Antibody Fv variants against a Leuconostoc PemK/MazF family toxin

The target is a type II toxin-antitoxin system PemK/MazF family toxin from Leuconostoc: MLSIKQGSIAFIDAEPHAGKEYGGHDTTTGNIRRPVIVISGNDFNRVSGSFVMVFPITSQDKSRNPLAFPVLTNVQEGGIKGYIMATQILGYDFEARHGEVVGELDPGTTRKLAKIAQAMFK

The starting Fv, numbered sequentially along its heavy (H:) and light (L:) chains, is: VH: EVQLVQSGAEVKKPGESLKISCKGSGYNFTSSYLGWVRQMPGKGLEWMGDIRPKLSKTYYSEKFKVQVTISADKSISTAYLQWSSLKASDTAMYYCARKGYNEFNALVYWGQGTLVTVSS VL: DIVMTQTPLSLSVTPGQPASISCRSSQSLVSSDGDEGLHWYLQKPGQSPQLLIYEVDNRFEGVPDRFSGSGSGTDFTLKISRVEAEDVGVYYCMQRFKNPETFGQGTKVEIK

Backbone model:
């Protein structure tokens, strides 16, 4: 199993969610597992225990959104294609959400996304 | 390589019990949903339900909830579809299929099917 | 239950010509976050189904680019830009927005 770090690509159980938060489609057929990018820094992840801050990934075409970033990468059991939605930073208990790390973004993309996350708090 | 291998064809009489199997390999069996799909002779596809083995959580189509039991044995990476009392109307091909996380729970990898024939 | 209605139910196509299959749901498949759980499968003669398109318009790994999906809400389309002999089979749309998950009745595609 890959360890959690800034830039990790993971799947989590995203239900329950509210409104336009990216979720798992709270259905009785079982949740989708929401792909996410861990954006919280390594020191935060270590100190907090299992808590992480993430950007969700959607399969919808978000090419017209300036805070949506295309991703195409190979991960365990296939590739992820979609958009990283820097419009939502979400906090999750990774263990309680049954999180699974499946890959890692390149360092350059990770730094770019981390700067965007920082800018949300300026 | 992801593979789903199902148990062989069955010929049964009405009222008999049956448990068919689906063995997964080449992926983390316990972390993925596995679904069961029925195809009656000459007909389309019907979702019966799925299971998430890690959580021992099953999700049923209401149509099939009383008719079948879906289960799994994590120690041997095997899922099951089970009838306590078969009917002639259960004659069909039964597929297992793994839902893909990357594909937003689409049924990505399918078993070869198990033909169940129930006749008096 | 969400009813998925496909048209046409049967399609006979000259090789190299385009094909288009419509799928209509009895209610919107748009979740609150905007995702749409609509998938397309092909079942070739004598084979298990195979995934073609997931989430409306995402082509699964290895599926030729002549296949495309489109649509939103209740109306969805699968297009094959140039039908080949290997494309023969029954095409199904499927929703996984709500239990029970349901398939369309299928569209049989043949070469004439």
């Amino acid at each position: 199993m890959l360890s959690i770090k800034q830039g990790s690509i993971a799947f989590i159980d995203a239900e329950p969610h509210a409104g336009k938060e990216y979720g798992g489609h709270d259905t009785t057929t079982g949740n989708i597992r929401r792909p996410v990018i861990v954006i919280s820094g390594n020191d935060f992840n270590r100190v907090s225990g299992s808590f992480v801050m993430v950007f969700p990934i959607t399969s919808q075409d978000k090419s017209r959104n300036p805070l949506a970033f295309p991703v195409l990468t190979n991960v365990q059991e296939g590739g992820i294609k979609g958009y990283i939605m820097a419009t939502q930073i979400l906090g999750y208990d990774f263990e309680a959400r049954h999180g699974e790390v499946v890959g890692e973004l390149d360092p350059g993309t990770t730094r770019k996304l981390a700067k965007i996350a920082q800018a949300m708090f300026k | 390589e992801v593979q789903l291998v199902q148990s062989g064809a069955e010929v049964k009489k009405p009222g008999e019990s049956l448990k068919i199997s689906c063995k997964g390999s080449g992926y983390n069996f316990t972390s993925s949903y596995l679904g069961w799909v029925r195809q009656m002779p000459g007909k389309g596809l019907e979702w019966m339900g799925d299971i998430r083995p890690k959580l021992s959580k099953t999700y049923y189509s209401e149509k099939f909830k009383v008719q079948v039991t879906i289960s799994a044995d994590k120690s041997i990476s095997t899922a099951y579809l089970q009838w306590s009392s078969l009917k002639a109307s259960d004659t069909a091909m039964y597929y297992c299929a793994r839902k893909g996380y990357n594909e937003f729970n689409a049924l990505v990898y399918w078993g070869q099917g198990t033909l169940v024939t129930v006749s008096s | 239950d969400i009813v998925m209605t496909q048209t046409p139910l049967s399609l006979s196509v000259t090789p190299g010509q385009p094909a288009s299959i419509s799928c209509r749901s009895s209610q919107s498949l748009v979740s609150s976050d905007g995702d749409e759980g609509l998938h397309w499968y092909l079942q070739k003669p004598g084979q298990s189904p195979q995934l073609l398109i997931y989430e409306v318009d995402n082509r699964f790994e290895g599926v030729p680019d002549r296949f495309s999906g489109s649509g939103s809400g209740t109306d969805f389309t699968l297009k094959i830009s140039r039908v080949e002999a290997e494309d023969v089979g029954v095409y199904y749309c499927m929703q996984r927005f709500k239990n029970p998950e349901t398939f369309g009745q299928g569209t049989k595609v043949e070469i004439k």

All structures and binding effects are computational predictions, and none was measured experimentally.

The first mutant, L:p.Phe97Leu, is favored by the calculation over the starting design and is carried forward. The phenylalanine in CDR-L3 has no stable contact with the target, whereas leucine grazes target His25 and Asp26. Such marginal contacts do not explain the gain.

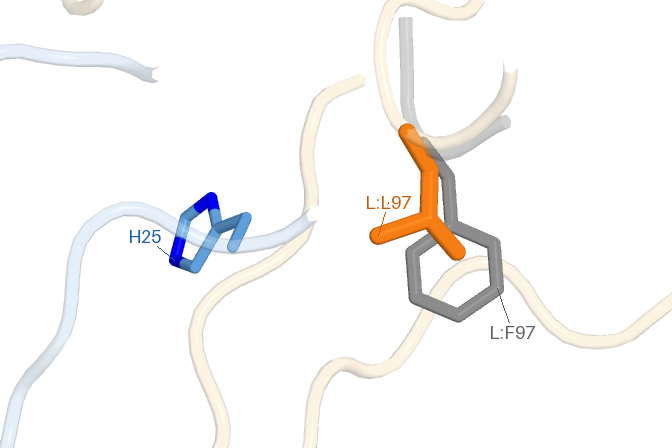
L:p.Phe97Leu is shown with the old side chain in gray, the new one in orange and target His25 in blue. Throughout, dashed lines are the polar contacts of just the one model drawn; the text goes by what most predictions agree on, which may be fewer bonds.

H:p.Asn102Tyr comes out far behind the best design so far in the prediction. This CDR-H3 asparagine rests against target Phe11 and hydrogen-bonds to the backbone of Gly78 and Gly79. Tyrosine lies along target Glu77 to Ile80 and Val102 without those bonds, suggesting that broader packing cannot replace a small amide matched to exposed backbone.

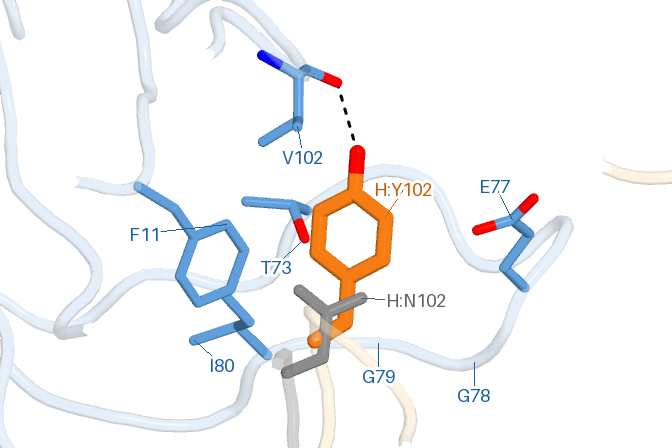
H:p.Asn102Tyr is shown with target Phe11, Glu77 to Ile80 and Val102.

For L:p.Asp35Leu, the predicted effect is strongly negative. The CDR-L1 aspartate forms a salt bridge with target Arg34 and hydrogen bonds with Thr58 and Gln60. Leucine, whose side chain can do neither, only brushes target Gln60, and the binder shifts. The carboxylate probably anchors this loop.

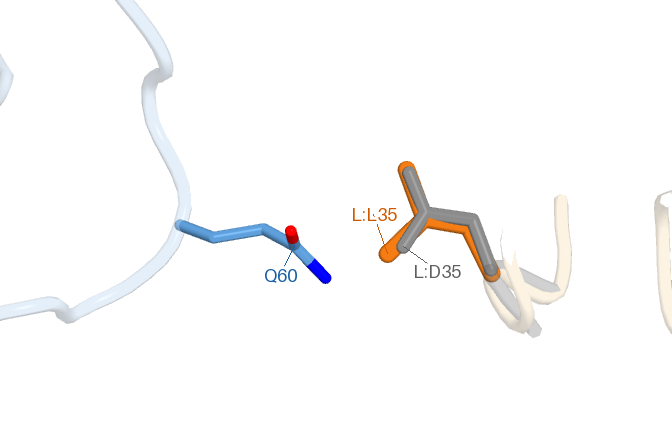
L:p.Asp35Leu is shown near target Gln60, with the old binder overlaid on the new pose.

The mutant combining H:p.Tyr101Glu and L:p.Asn58Glu is inferior by the score. In CDR-H3, H:Tyr101 lies against target Phe11 and Arg33. Glutamate pairs with that arginine but also approaches the like-charged target Glu100. In CDR-L2, L:Glu58 turns a faint contact with target Lys81 into a salt bridge. Repulsion may outweigh the new pairings, although neither replacement is tested alone.

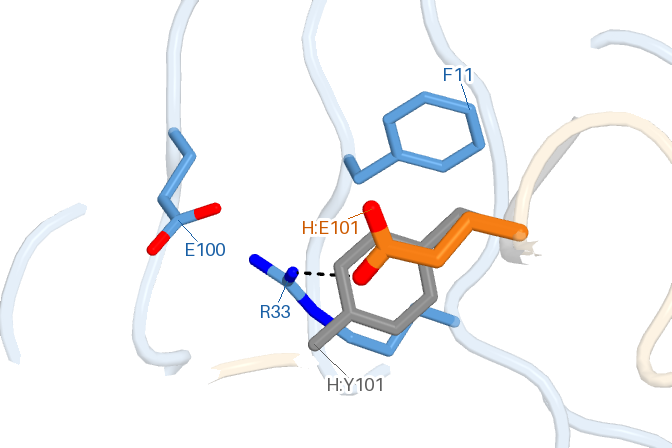
H:p.Tyr101Glu is shown with target Phe11, Arg33 and Glu100.

With L:p.Glu55Gln and L:p.Arg96Trp, the Fv is less likely to bind, by the model. Glutamine preserves the CDR-L2 hydrogen bond to target Ser59. In CDR-L3, tryptophan sits against target His25 and Asn31, giving up arginine's hydrogen bond to His25 and its contact with Ile32. These losses may contribute to the decline.

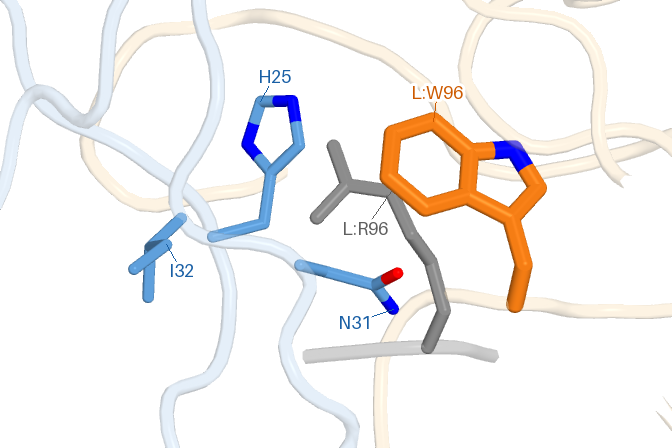
L:p.Arg96Trp is shown with target His25, Asn31 and Ile32.

Together, H:p.Tyr59His, L:p.Tyr54Trp and L:p.Glu101Lys are strongly disfavored by the calculation. Beforehand, H:Tyr59 in CDR-H2 covers target Thr28 to Gly30, L:Glu101 in CDR-L3 meets target Thr29, and framework L:Tyr54 skims target Lys81. The mutant cannot be placed reliably, so its contacts are unknown. A smaller ring and a reversed charge beside the same target loop may spoil the fit.

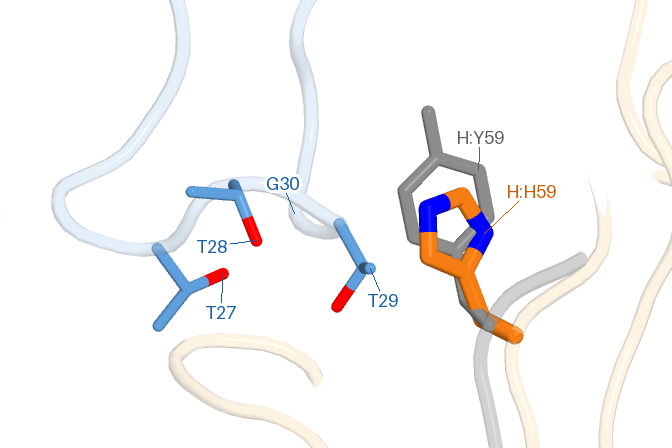
H:p.Tyr59His is shown with target Thr27 to Gly30.

The combination of H:p.Phe104Tyr, H:p.Asn105Arg and L:p.Ser31Arg comes out behind in the prediction. In CDR-H3, H:Tyr104 trades packing against target Ile32 and Pro35 for hydrogen bonds to the backbone of Ile57 and Ser59. H:Arg105 touches target Asn31 but loses asparagine's bonds to the Gly30 and Asn31 backbone, while L:Arg31 in CDR-L1 keeps serine's contacts with target His25. The new polar bonds apparently do not repay the losses.

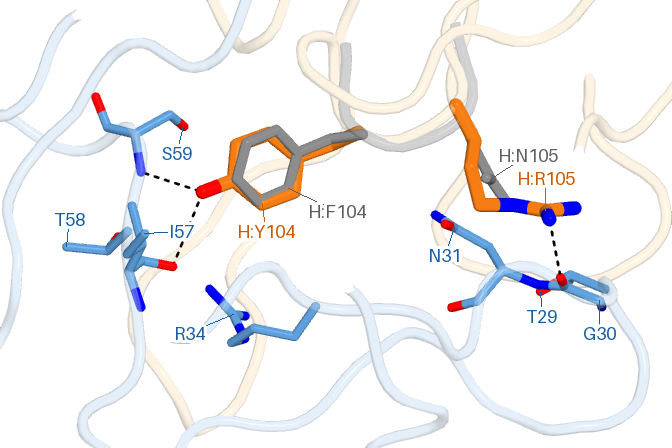
H:p.Phe104Tyr and H:p.Asn105Arg are shown with target Gly30, Asn31 and Ile57 to Ser59.

A mutant carrying H:p.Asn102Met, H:p.Asn105Val and L:p.Asn99Glu is far inferior by the score. The asparagines all hydrogen-bond to target backbone: H:Asn102 at Gly78 and Gly79, H:Asn105 at Gly30 and Asn31, and L:Asn99 in CDR-L3 at Thr28. No dependable complex emerges, plausibly in part because methionine and valine side chains cannot supply such bonds.

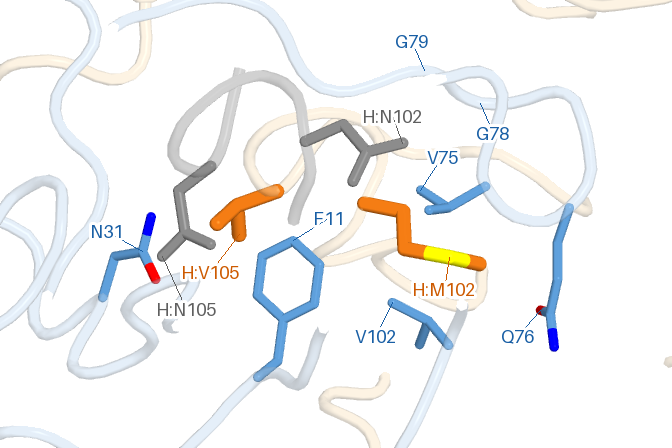
H:p.Asn102Met and H:p.Asn105Val are shown with target Phe11, Asn31, Gly78 and Gly79.

L:p.Ser31Ile, L:p.Arg96Lys and L:p.Asn99Gln jointly have a large negative predicted effect. The original residues hydrogen-bond to target His25 and the Thr28 backbone. Their replacements make only glancing contacts along target Asp26 to Gly30, and the binder moves. Two of the changes are conservative, so exact side-chain geometry may matter along this loop.

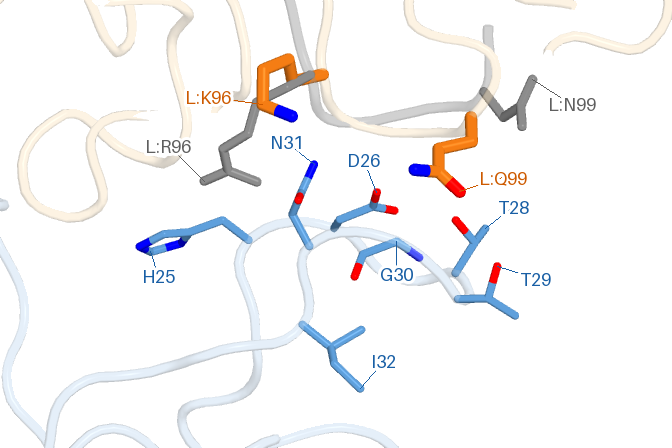
L:p.Asn99Gln and L:p.Arg96Lys are shown with target His25, Asp26 and Thr28 to Ile32.

On its own, L:p.Asn99Ser makes the Fv much less likely to bind, by the model. Serine bonds to target Thr28 through its own backbone but lacks asparagine's packing against Thr28 and Thr29. CDR-L1 also loses hydrogen bonds to target Gly19, His25 and Gln60. Asparagine's particular reach may help seat the light chain.

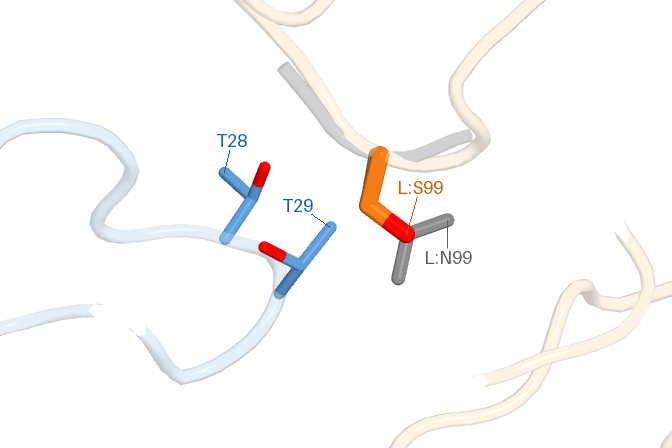
L:p.Asn99Ser is shown with target Thr28 and Thr29.

The replacements H:p.Tyr101Val, L:p.Asp33His and L:p.Lys98Arg are collectively disfavored by the calculation. H:Val101 still meets target Phe11 but exchanges Arg33 for Val102. In CDR-L1, L:His33 retains contact with target Tyr22 and Gly23 while losing aspartate's salt bridge to Arg34 and its bonds to His25 and Gln60, a plausible cost. L:Arg98 in CDR-L3, like lysine, scarcely reaches target Asp26 and Thr29.

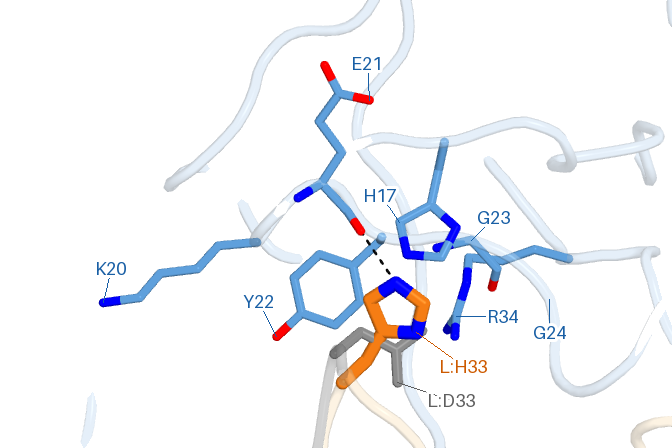
L:p.Asp33His is shown with target Tyr22, Gly23 and Arg34.

Paired, H:p.Tyr33Trp and L:p.Ser32Tyr fall far behind in the prediction. H:Tyr33 in CDR-H1 lies on target Gly30 and bonds to the Asn31 backbone, while L:Ser32 in CDR-L1 bonds to target His17 and the Gly19 backbone. The larger rings may crowd these sites, but the mutant's placement is too uncertain to tell.

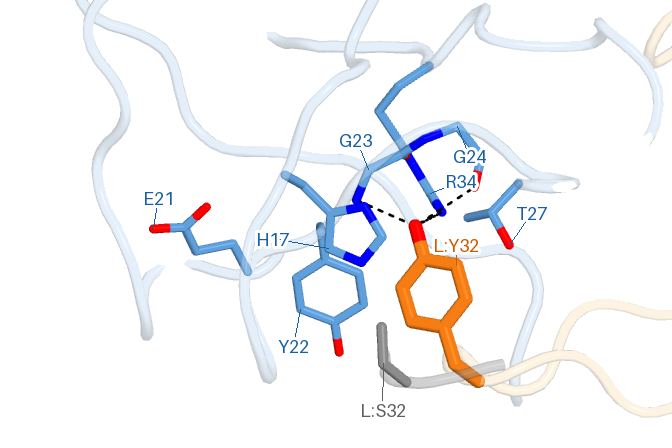
L:p.Ser32Tyr is shown with target His17 and Glu21 to Gly24.

For H:p.Asn102Glu with L:p.Lys98Gln, the predicted effect is sharply negative. No reliable binding arrangement is found. L:Lys98 has only faint contacts with target Asp26 and Thr29, so the likelier cause is the exchange of the backbone-bonding amide of H:Asn102 for a longer, charged group, though the two effects are not separated.

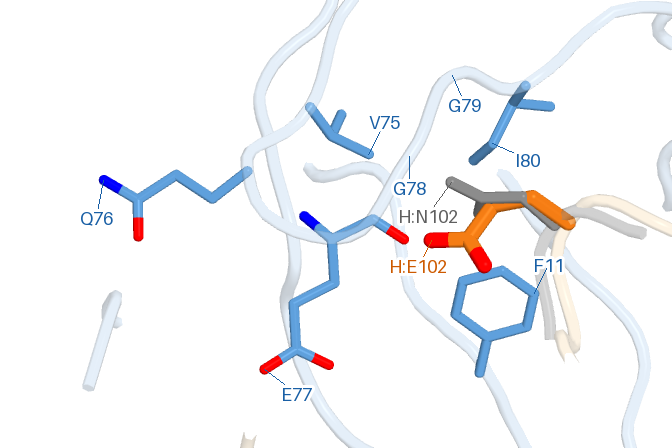
H:p.Asn102Glu is shown with target Phe11 and Val75 to Ile80.

The mutant with H:p.Arg98Leu and H:p.Tyr101Arg is superior by the score and becomes the best design so far. In CDR-H3, H:Leu98 gives up a salt bridge to target Glu77 and makes no lasting contact. H:Arg101 keeps tyrosine's contact with target Phe11 and pairs with both Glu77 and Glu100, despite the nearby positive Arg33. This acidic pair appears to suit a cation, consistent with the poorer mutants carrying glutamate or valine here, although neither replacement is isolated.

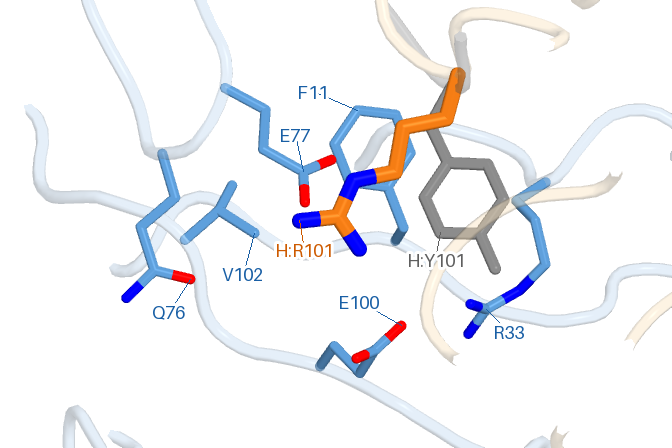
H:p.Tyr101Arg is shown with target Phe11, Arg33, Glu77 and Glu100.

Adding H:p.Tyr33Phe, L:p.Ser31Ala and L:p.Ser32Asp gives a mutant that comes out ahead in the prediction, and all three are kept. Lacking the hydroxyl, H:Phe33 loses the bond to target Asn31 and rests against Gly30 and Arg33. L:Ala31 preserves packing with target His25. L:Asp32 keeps the bond to target His17 and adds packing there, but loses the bond to Gly19. New contacts elsewhere with target Asp26, Thr28 and Thr29 suggest a better-seated loop, which cannot be credited to any one replacement.

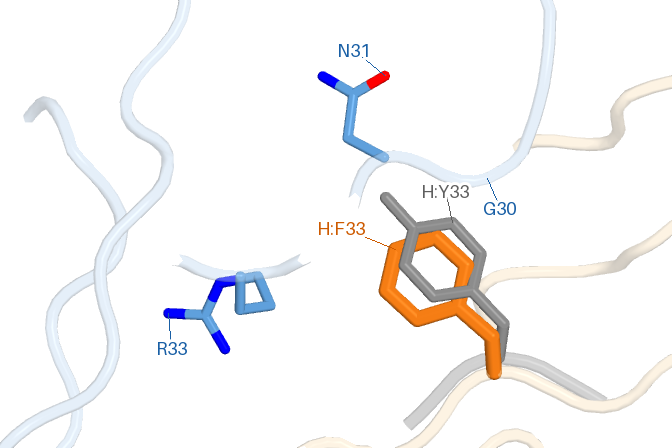
H:p.Tyr33Phe is shown with target Gly30, Asn31 and Arg33.

The best design overall, strongly favored by the calculation over the start, carries H:p.Tyr33Phe, H:p.Arg98Leu, H:p.Tyr101Arg, L:p.Ser31Ala, L:p.Ser32Asp and L:p.Phe97Leu: VH: EVQLVQSGAEVKKPGESLKISCKGSGYNFTSSFLGWVRQMPGKGLEWMGDIRPKLSKTYYSEKFKVQVTISADKSISTAYLQWSSLKASDTAMYYCALKGRNEFNALVYWGQGTLVTVSS VL: DIVMTQTPLSLSVTPGQPASISCRSSQSLVADDGDEGLHWYLQKPGQSPQLLIYEVDNRFEGVPDRFSGSGSGTDFTLKISRVEAEDVGVYYCMQRLKNPETFGQGTKVEIK

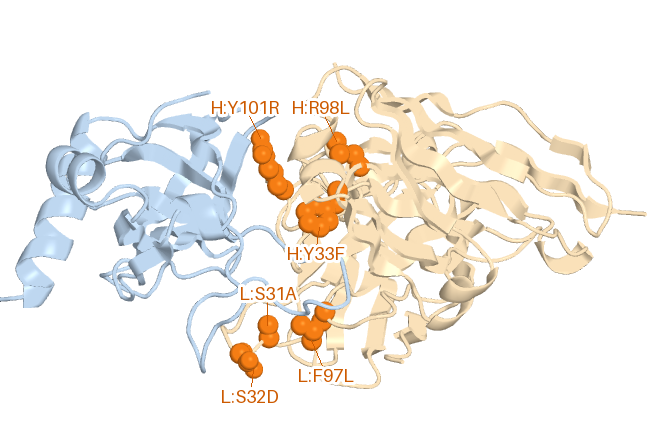
The final complex is shown with the target in pale blue, the binder in pale orange and the side chains that differ from the start as orange spheres.

Against this target, the predictions favor aspartates at L:33 and L:35 facing target Arg34, and asparagines at H:102 and L:99 bonding to exposed target backbone. Single replacements support L:35, L:99 and H:102 most directly. Combined replacements point to arginine at H:101 between target Glu77 and Glu100, arginine at L:96 beside target His25, and phenylalanine at H:104 with asparagine at H:105 around target Ile32. They also suggest phenylalanine at H:33 and tyrosine at H:59 over target Gly30, and compact residues at L:31 and L:32. The predictions disfavor removing the anchoring carboxylates or resizing the backbone-bonding amides and, less certainly, placing an acid at H:101 or bulky side chains in CDR-L1.